# Varying a nanobody against a bacterial NIPSNAP protein

The target is a bacterial protein of the NIPSNAP family. The site considered here spans helices, strands and the loops beside them.

Target sequence: MVSAQVVEIRSYNLKPGTRDRFHQLFQTEALPLLRRWKVEVVGYGPSLHDRDSYYLMRAFPSLQERERIEDAFYASDEWRQGPREAILACIESYTTVVVRSDEATLRASSPSDLATLTELNQDYLRSVALTARCSTAPRS

Starting nanobody: QLQLVESGGGLVQAGGSMRLSCAASGTSYYDLVGWHRQAPGKQRELVAKIFVNGTTYDDSVKGRFTISRDNTKNTVYLQMNSLKVEDTAVYYCAAAREPQSPFKYWGQGTQVTVSS

In silico complex, binder last:
Amino acid sequence: MVSAQVVEIRSYNLKPGTRDRFHQLFQTEALPLLRRWKVEVVGYGPSLHDRDSYYLMRAFPSLQERERIEDAFYASDEWRQGPREAILACIESYTTVVVRSDEATLRASSPSDLATLTELNQDYLRSVALTARCSTAPRS
Amino acid sequence: QLQLVESGGGLVQAGGSMRLSCAASGTSYYDLVGWHRQAPGKQRELVAKIFVNGTTYDDSVKGRFTISRDNTKNTVYLQMNSLKVEDTAVYYCAAAREPQSPFKYWGQGTQVTVSS
């Protein structure tokens, strides 16, 4: 039986001039915390088409597990007393969609398979970001 | 999970100013915070909301009220200037996870009374 999984796709609209700092904070501070909390980060990085957009993709077992895991992580002292303030200072807004993914895509869990998936999703998100509008989406 | 505590309400003369505070604590954090108010005999209405640094105001308070955030204190403020008698209400802060989600966590409310 194939387990259903969901992928959260987030597009950040960052304040002008803050994307490099956001990227550094994410890589050096947020990402290690996410990994310690067993959050699967599928992909992340700057948008190629502009200077202020940044994407984050995370996989979860279900919508309910996404809510439970994110609530726990974002409420944690490690996050709240760590990078939260600095990361939020870079963000103007973001949009989130959550999609179902095939087991075949997520079962390709080797680094090379995930790198290929991440690159394909980057191309897709670049295409979508050219037509999408950022909204006042909340984030905890 | 998430607790919101309002403070700063009280009695004020028309034309005066007041600042409300909404302190958040607990095991959940939501970055969308809205100030709502409910006057006697009326339905609760959204007055202002802040998501990260983006702000939105009801037309009845635009230019008079300012919502702001202090991330180091986990607190959201509502600065209310040029107060009118019709601003008299119980003011509630509330938090939502995402823009499409209903406000899930609510404070107990703080009374604001504007006398003529």
């Amino acid at each position: 039986m194939v387990s259903a999984q969901v992928v959260e796709i987030r597009s950040y609209n960052l304040k002008p001039g803050t994307r490099d700092r956001f990227h550094q904070l994410f890589q050096t501070e947020a990402l290690p915390l996410l990994r310690r909390w067993k959050v699967e980060v599928v992909g992340y990085g700057p948008s190629l088409h502009d200077r202020d957009s940044y994407y984050l993709m995370r996989a979860f077992p279900s919508l309910q597990e996404r809510e439970r895991i994110e609530d726990a992580f974002y409420a944690s002292d490690e996050w709240r007393q760590g990078p939260r303030e600095a990361i939020l200072a870079c963000i103007e807004s973001y949009t989130t969609v959550v999609v179902r993914s095939d087991e075949a895509t997520l079962r390709a869990s080797s680094p090379s398979d995930l790198a290929t998936l991440t690159e394909l999703n980057q191309d897709y998100l670049r295409s979508v970001a050219l037509t999408a509008r950022c909204s006042t989406a909340p984030r905890s | 999970q998430l607790q919101l505590v309002e403070s700063g309400g009280g009695l004020v003369q028309a034309g005066g100013s007041m600042r409300l505070s909404c302190a958040a604590s607990g095991t959940s954090y939501y970055d969308l915070v809205g100030w709502h108010r409910q006057a006697p005999g009326k339905q609760r209405e959204l007055v202002a909301k802040i998501f990260v640094n983006g702000t939105t105001y009801d037309d009845s308070v635009k230019g008079r009220f300012t919502i702001s955030r202090d991330n180091t204190k986990n607190t959201v403020y509502l600065q209310m200037n040029s107060l009118k008698v019709e601003d008299t209400a119980v003011y509630y802060c509330a938090a939502a996870r995402e823009p499409q989600s209903p406000f899930k966590y609510w404070g107990q409310g703080t009374q604001v009374t504007v006398s003529s």

All structures and binding effects described here are predicted by computation, not measured. Residues are numbered sequentially along each chain, without an antibody numbering scheme, and belong to the nanobody unless labelled as the target's. Each variant is built on and compared with the baseline, the best design so far.

## The CDR1 and CDR3 loops

The starting nanobody has no reliably predicted placement on the target, so its residues have no known partners. The first variant changes Asp31 to Phe in CDR1. The modelled interaction is essentially unchanged, and the start remains the baseline. The placement is still uncertain.

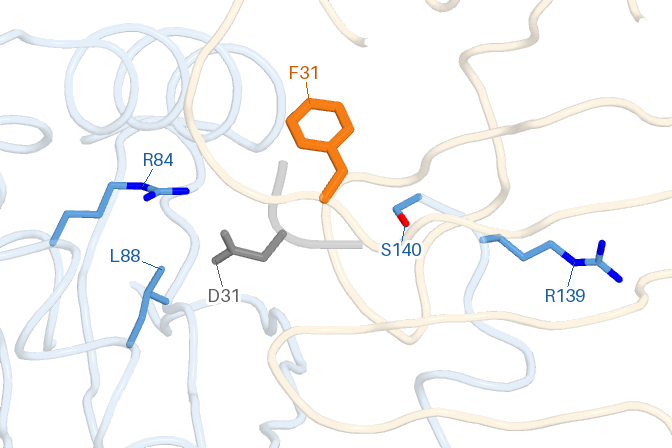
Asp31 to Phe, with the old side chain in gray, the new one in orange, and target residues including Arg84 and Leu88 in blue. Throughout, dashed lines are the polar contacts of just the one model drawn; the discussion ignores those that don't recur across predictions.

In CDR3, Glu98 to Tyr trades an acid for an aromatic ring. This weakens the modelled interaction, and no dependable structure emerges to explain why.

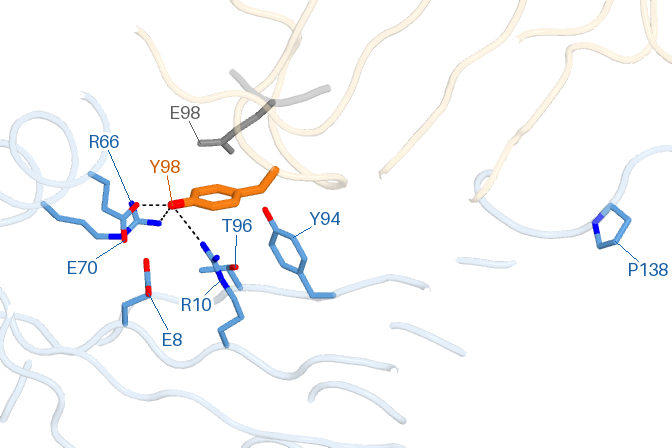
Glu98 to Tyr, with target residues including Arg10, Arg66 and Thr96.

The next variant pairs Tyr30 to Gly with Glu98 to Asp, removing a ring and shortening an acid. The modelled interaction gets weaker. With the complex still unresolved, neither mutation can be singled out.

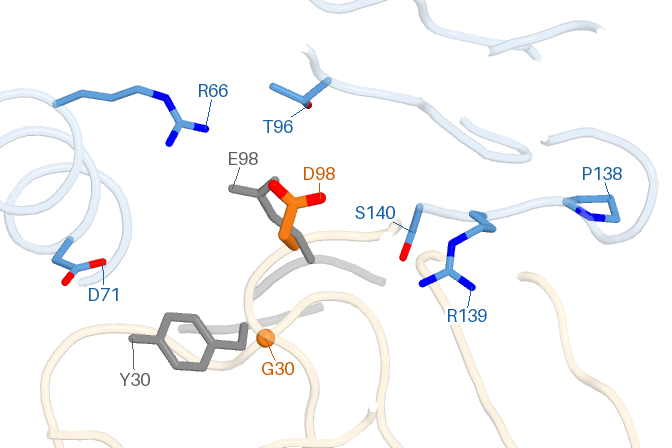
Tyr30 to Gly and Glu98 to Asp, with target residues including Arg66, Asp71 and Thr96.

Ser28 to Trp and Asp31 to Phe together put two large rings into CDR1. The result is a weaker modelled interaction, again without a settled placement, so the start stays the baseline.

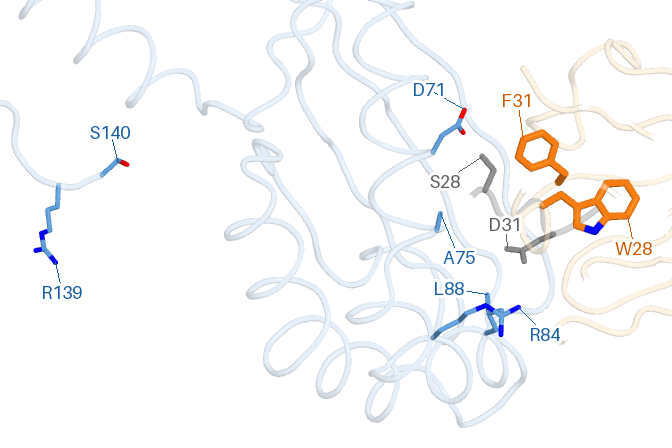
Ser28 to Trp and Asp31 to Phe, with target residues including Ala75, Arg84 and Leu88.

## CDR1, CDR2 and the target's strand

Another variant combines Asp31 to Asn with Gly54 to Ser in CDR2, neither old residue having a defined partner. The modelled interaction becomes far stronger, and both mutations enter the baseline. The nanobody now has a definite placement, in which Asn31 hydrogen-bonds to target Tyr94 and Ser54 makes a backbone-to-backbone hydrogen bond with target Glu92. Serine is less flexible than glycine and may steady that pairing, while asparagine removes a charge, but this variant cannot divide the credit.

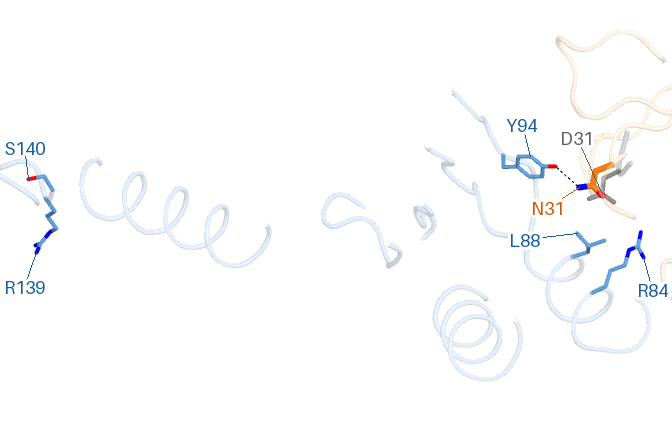
Asp31 to Asn, with target residues including Arg84, Leu88 and Tyr94.

Next come Tyr30 to Trp and Ser54 to Tyr. Tyr30 only grazes target Asp71, and Ser54 pairs with the backbone of target Glu92. The modelled interaction weakens sharply. Trp30 still grazes the same residue and Tyr54 keeps the backbone bond, so the contacts do not explain the loss. Extra bulk at either position is a possible cause.

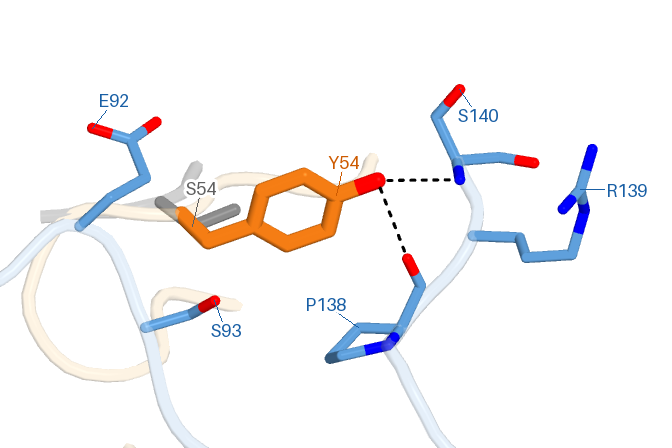
Ser54 to Tyr, with target residues including Glu92 and Ser93.

## The acidic helix and its surroundings

Tyr30 to Phe removes just the hydroxyl from the residue that brushes target Asp71. A far weaker modelled interaction follows. Phe30 has no lasting contact, and its neighbour Tyr29 gives up hydrogen bonding and packing with target Glu70 while coming to rest against target Ala75. Glu98 gains a salt bridge to target Arg10 but also nears the like charge of target Glu8. The hydroxyl may help position the loop, despite how little Tyr30 touches the target.

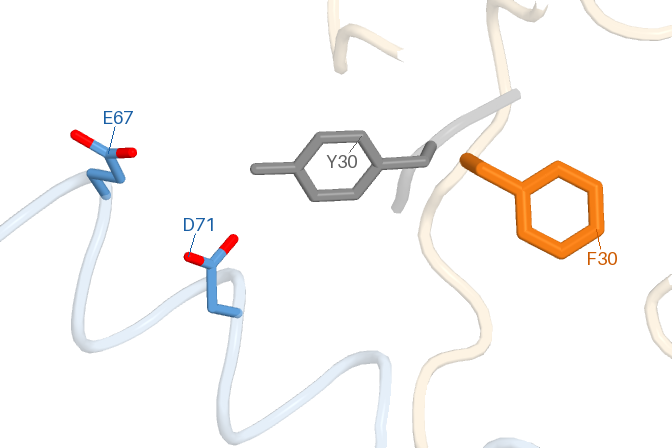
Tyr30 to Phe, with target Glu67 and Asp71.

Arg97 to Lys keeps a positive charge in CDR3. The arginine lies against target Glu67 and forms salt bridges with target Glu67, Glu70 and Asp71, while sitting near positively charged target Arg66. The modelled interaction gets stronger, and Lys97 joins the baseline. Lysine retains the bridges to target Glu67 and Asp71 and is no longer close to target Arg66. Reduced repulsion may outweigh the loss of both the bridge and Tyr29's hydrogen bond to target Glu70.

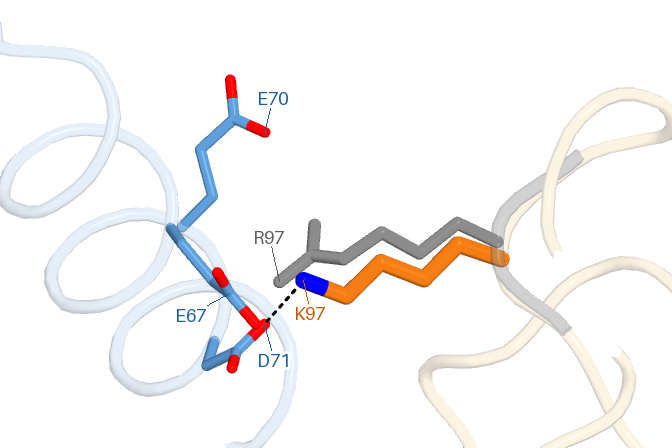
Arg97 to Lys, with target Glu67, Glu70 and Asp71.

## The patch around target Tyr94

Asn31 to Asp restores the starting acid in place of an amide that hydrogen-bonds to target Tyr94. The modelled interaction comes out weaker. Asp31 keeps the bond and also packs against that tyrosine, and Asn53 gains contact with target Glu92, but Tyr29 loses its packing on target Asp71 and Tyr74. One plausible cost is that a charged group gives up its surrounding water less readily than a neutral amide does.

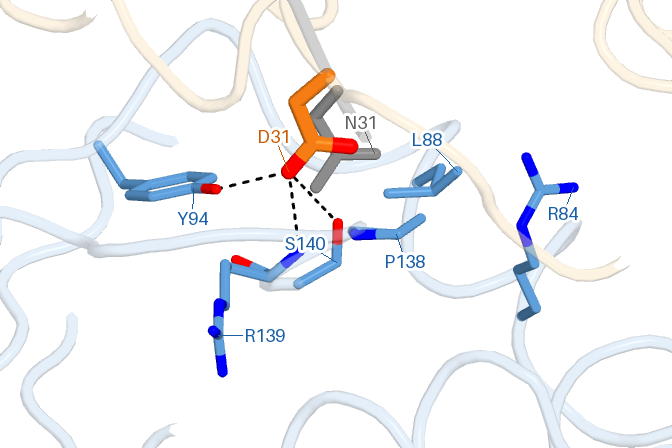
Asn31 to Asp, with target residues including Arg84, Leu88 and Tyr94.

Val52 to Arg alters a CDR2 residue nestled against target Ile91 and Tyr94. This leaves the modelled interaction much weaker, and the nanobody can no longer be placed with confidence. A long, charged side chain probably fits poorly on a hydrophobic patch that accommodates compact valine.

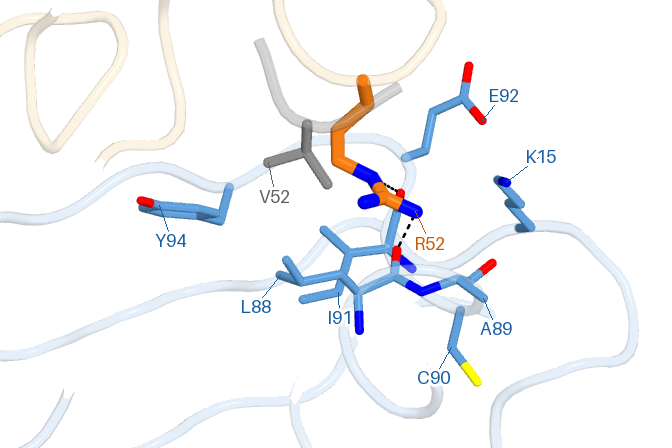
Val52 to Arg, with target residues including Leu88, Ile91 and Tyr94.

## CDR3 and the target's charged surface

Lys97 to Arg is combined with Gln100 to Asn. Lys97 bridges to target Glu67 and Asp71, whereas Gln100 has no persistent partner. The pair weakens the modelled interaction. Asn100 also lacks a partner, while Arg97 bridges to target Glu70 and Asp71 and again approaches target Arg66. New salt bridges from Glu98 to target Arg10 and Arg66 do not compensate. The earlier single mutation at position 97 points to arginine as the likelier cause.

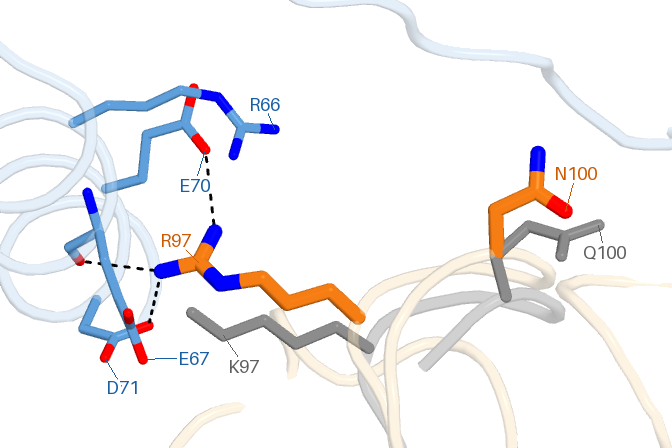
Lys97 to Arg and Gln100 to Asn, with target Arg66, Glu67, Glu70 and Asp71.

Glu98 to Tyr is now tested on a baseline where the glutamate lightly contacts target Thr96. The modelled interaction is far weaker, although Tyr98 hydrogen-bonds to target Arg66. An acid may better suit the neighbourhood of target Arg10 and Arg66, or the ring may be too bulky.

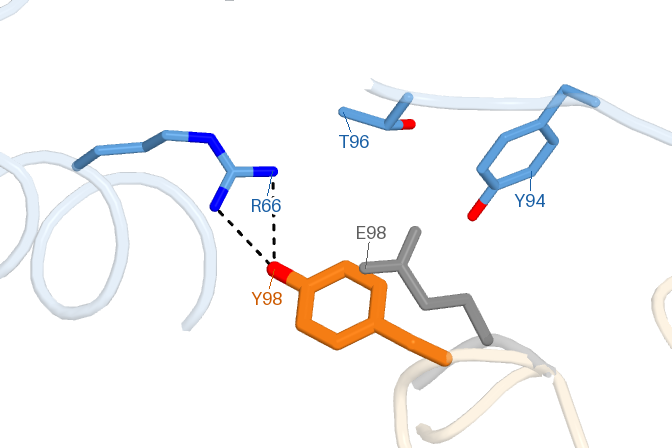
Glu98 to Tyr, with target Arg66, Tyr94 and Thr96.

Lys97 to Glu reverses the charge that pairs with target Glu67 and Asp71. The modelled interaction weakens greatly, so lysine stays. Glu97 loses those bridges and lies near the acids of target Glu70 and Asp71, making repulsion the likely reason. Tyr29 also loses its packing on target Asp71, and Glu98's new bridges to target Arg10 and Arg66 cannot make up the difference.

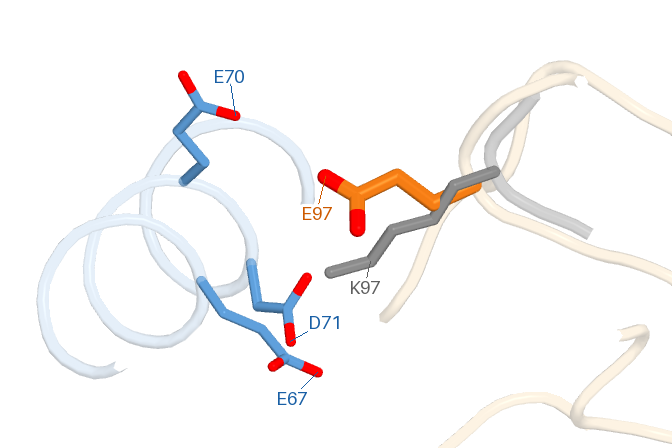
Lys97 to Glu, with target Glu67, Glu70 and Asp71.

## CDR1 between the helices and the strand

Ser28 to Ala removes the hydroxyl of a residue whose backbone hydrogen-bonds to target Arg84. The modelled interaction strengthens, and Ala28 is carried forward. Alanine lacks that bond and only skims target Tyr74 and Ala75. Elsewhere, however, Thr27 now rests on target Arg80, Tyr29 hydrogen-bonds to target Arg10, and Val52 reaches target Leu88. The benefit appears indirect, perhaps from a better seating of the loops.

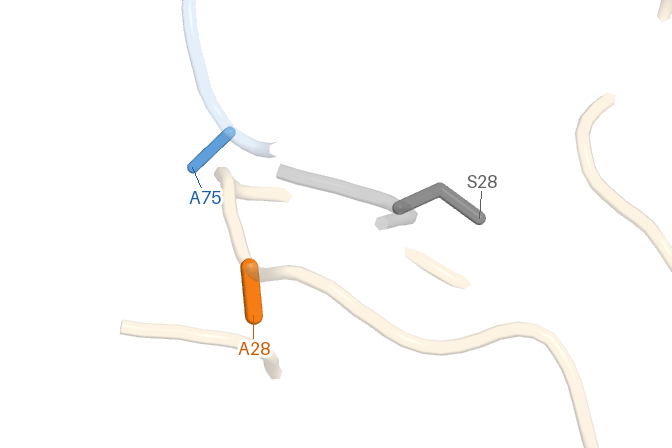
Ser28 to Ala, with target Ala75 and the previous nanobody superimposed on the new placement.

On this baseline, Asn31 to Asp again replaces the amide bonded to target Tyr94. The modelled interaction gets weaker, and Asn31 is retained. Asp31 bonds to and packs against that tyrosine, but the nanobody shifts. Thr72 meets target Glu85, while Thr27 leaves target Arg80 and Tyr29 loses its contacts with target Arg10 and Glu70. In both backgrounds, the acid seems to keep its own partner at the expense of the rest of CDR1.

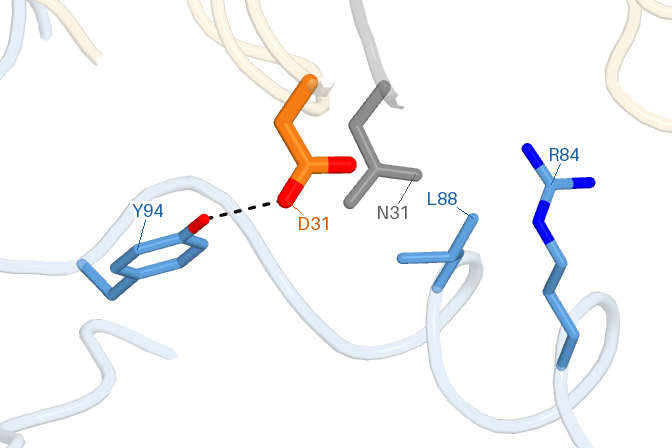
Asn31 to Asp, with target Arg84, Leu88 and Tyr94.

## The whole interface

The best design carries Ser28 to Ala, Asp31 to Asn, Gly54 to Ser and Arg97 to Lys. Its modelled interaction is far stronger than the start's, and its interface is confidently predicted.

Final nanobody: QLQLVESGGGLVQAGGSMRLSCAASGTAYYNLVGWHRQAPGKQRELVAKIFVNSTTYDDSVKGRFTISRDNTKNTVYLQMNSLKVEDTAVYYCAAAKEPQSPFKYWGQGTQVTVSS

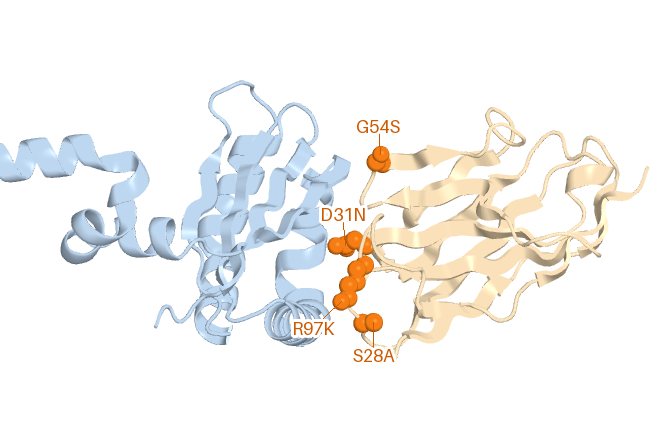
The final complex, with the target in pale blue, the nanobody in pale orange, and side chains that differ from the start as orange spheres.

Along the target's strand, the predictions favor a CDR2 that combines hydrophobic packing with backbone pairing. Phe51 lies against target Ser93 and Tyr94, compact Val52 meets target Leu88, Ile91 and Tyr94, and the backbones of Asn53 and Ser54 bond to that of target Glu92. Serine's own contribution is never isolated.

In CDR1, they favor a small alanine at 28, tyrosine at 30 and a neutral amide at 31 facing target Tyr94, with Tyr29 packed against target Glu70, Asp71 and Tyr74. In CDR3, they favor lysine over arginine at 97, opposite target Glu67 and Asp71, and glutamate at 98, which hydrogen-bonds to target Thr96.

The predictions argue against an acid at 31 or 97, arginine at 52, phenylalanine at 30, tyrosine at 98, and enlarging 30 and 54 together.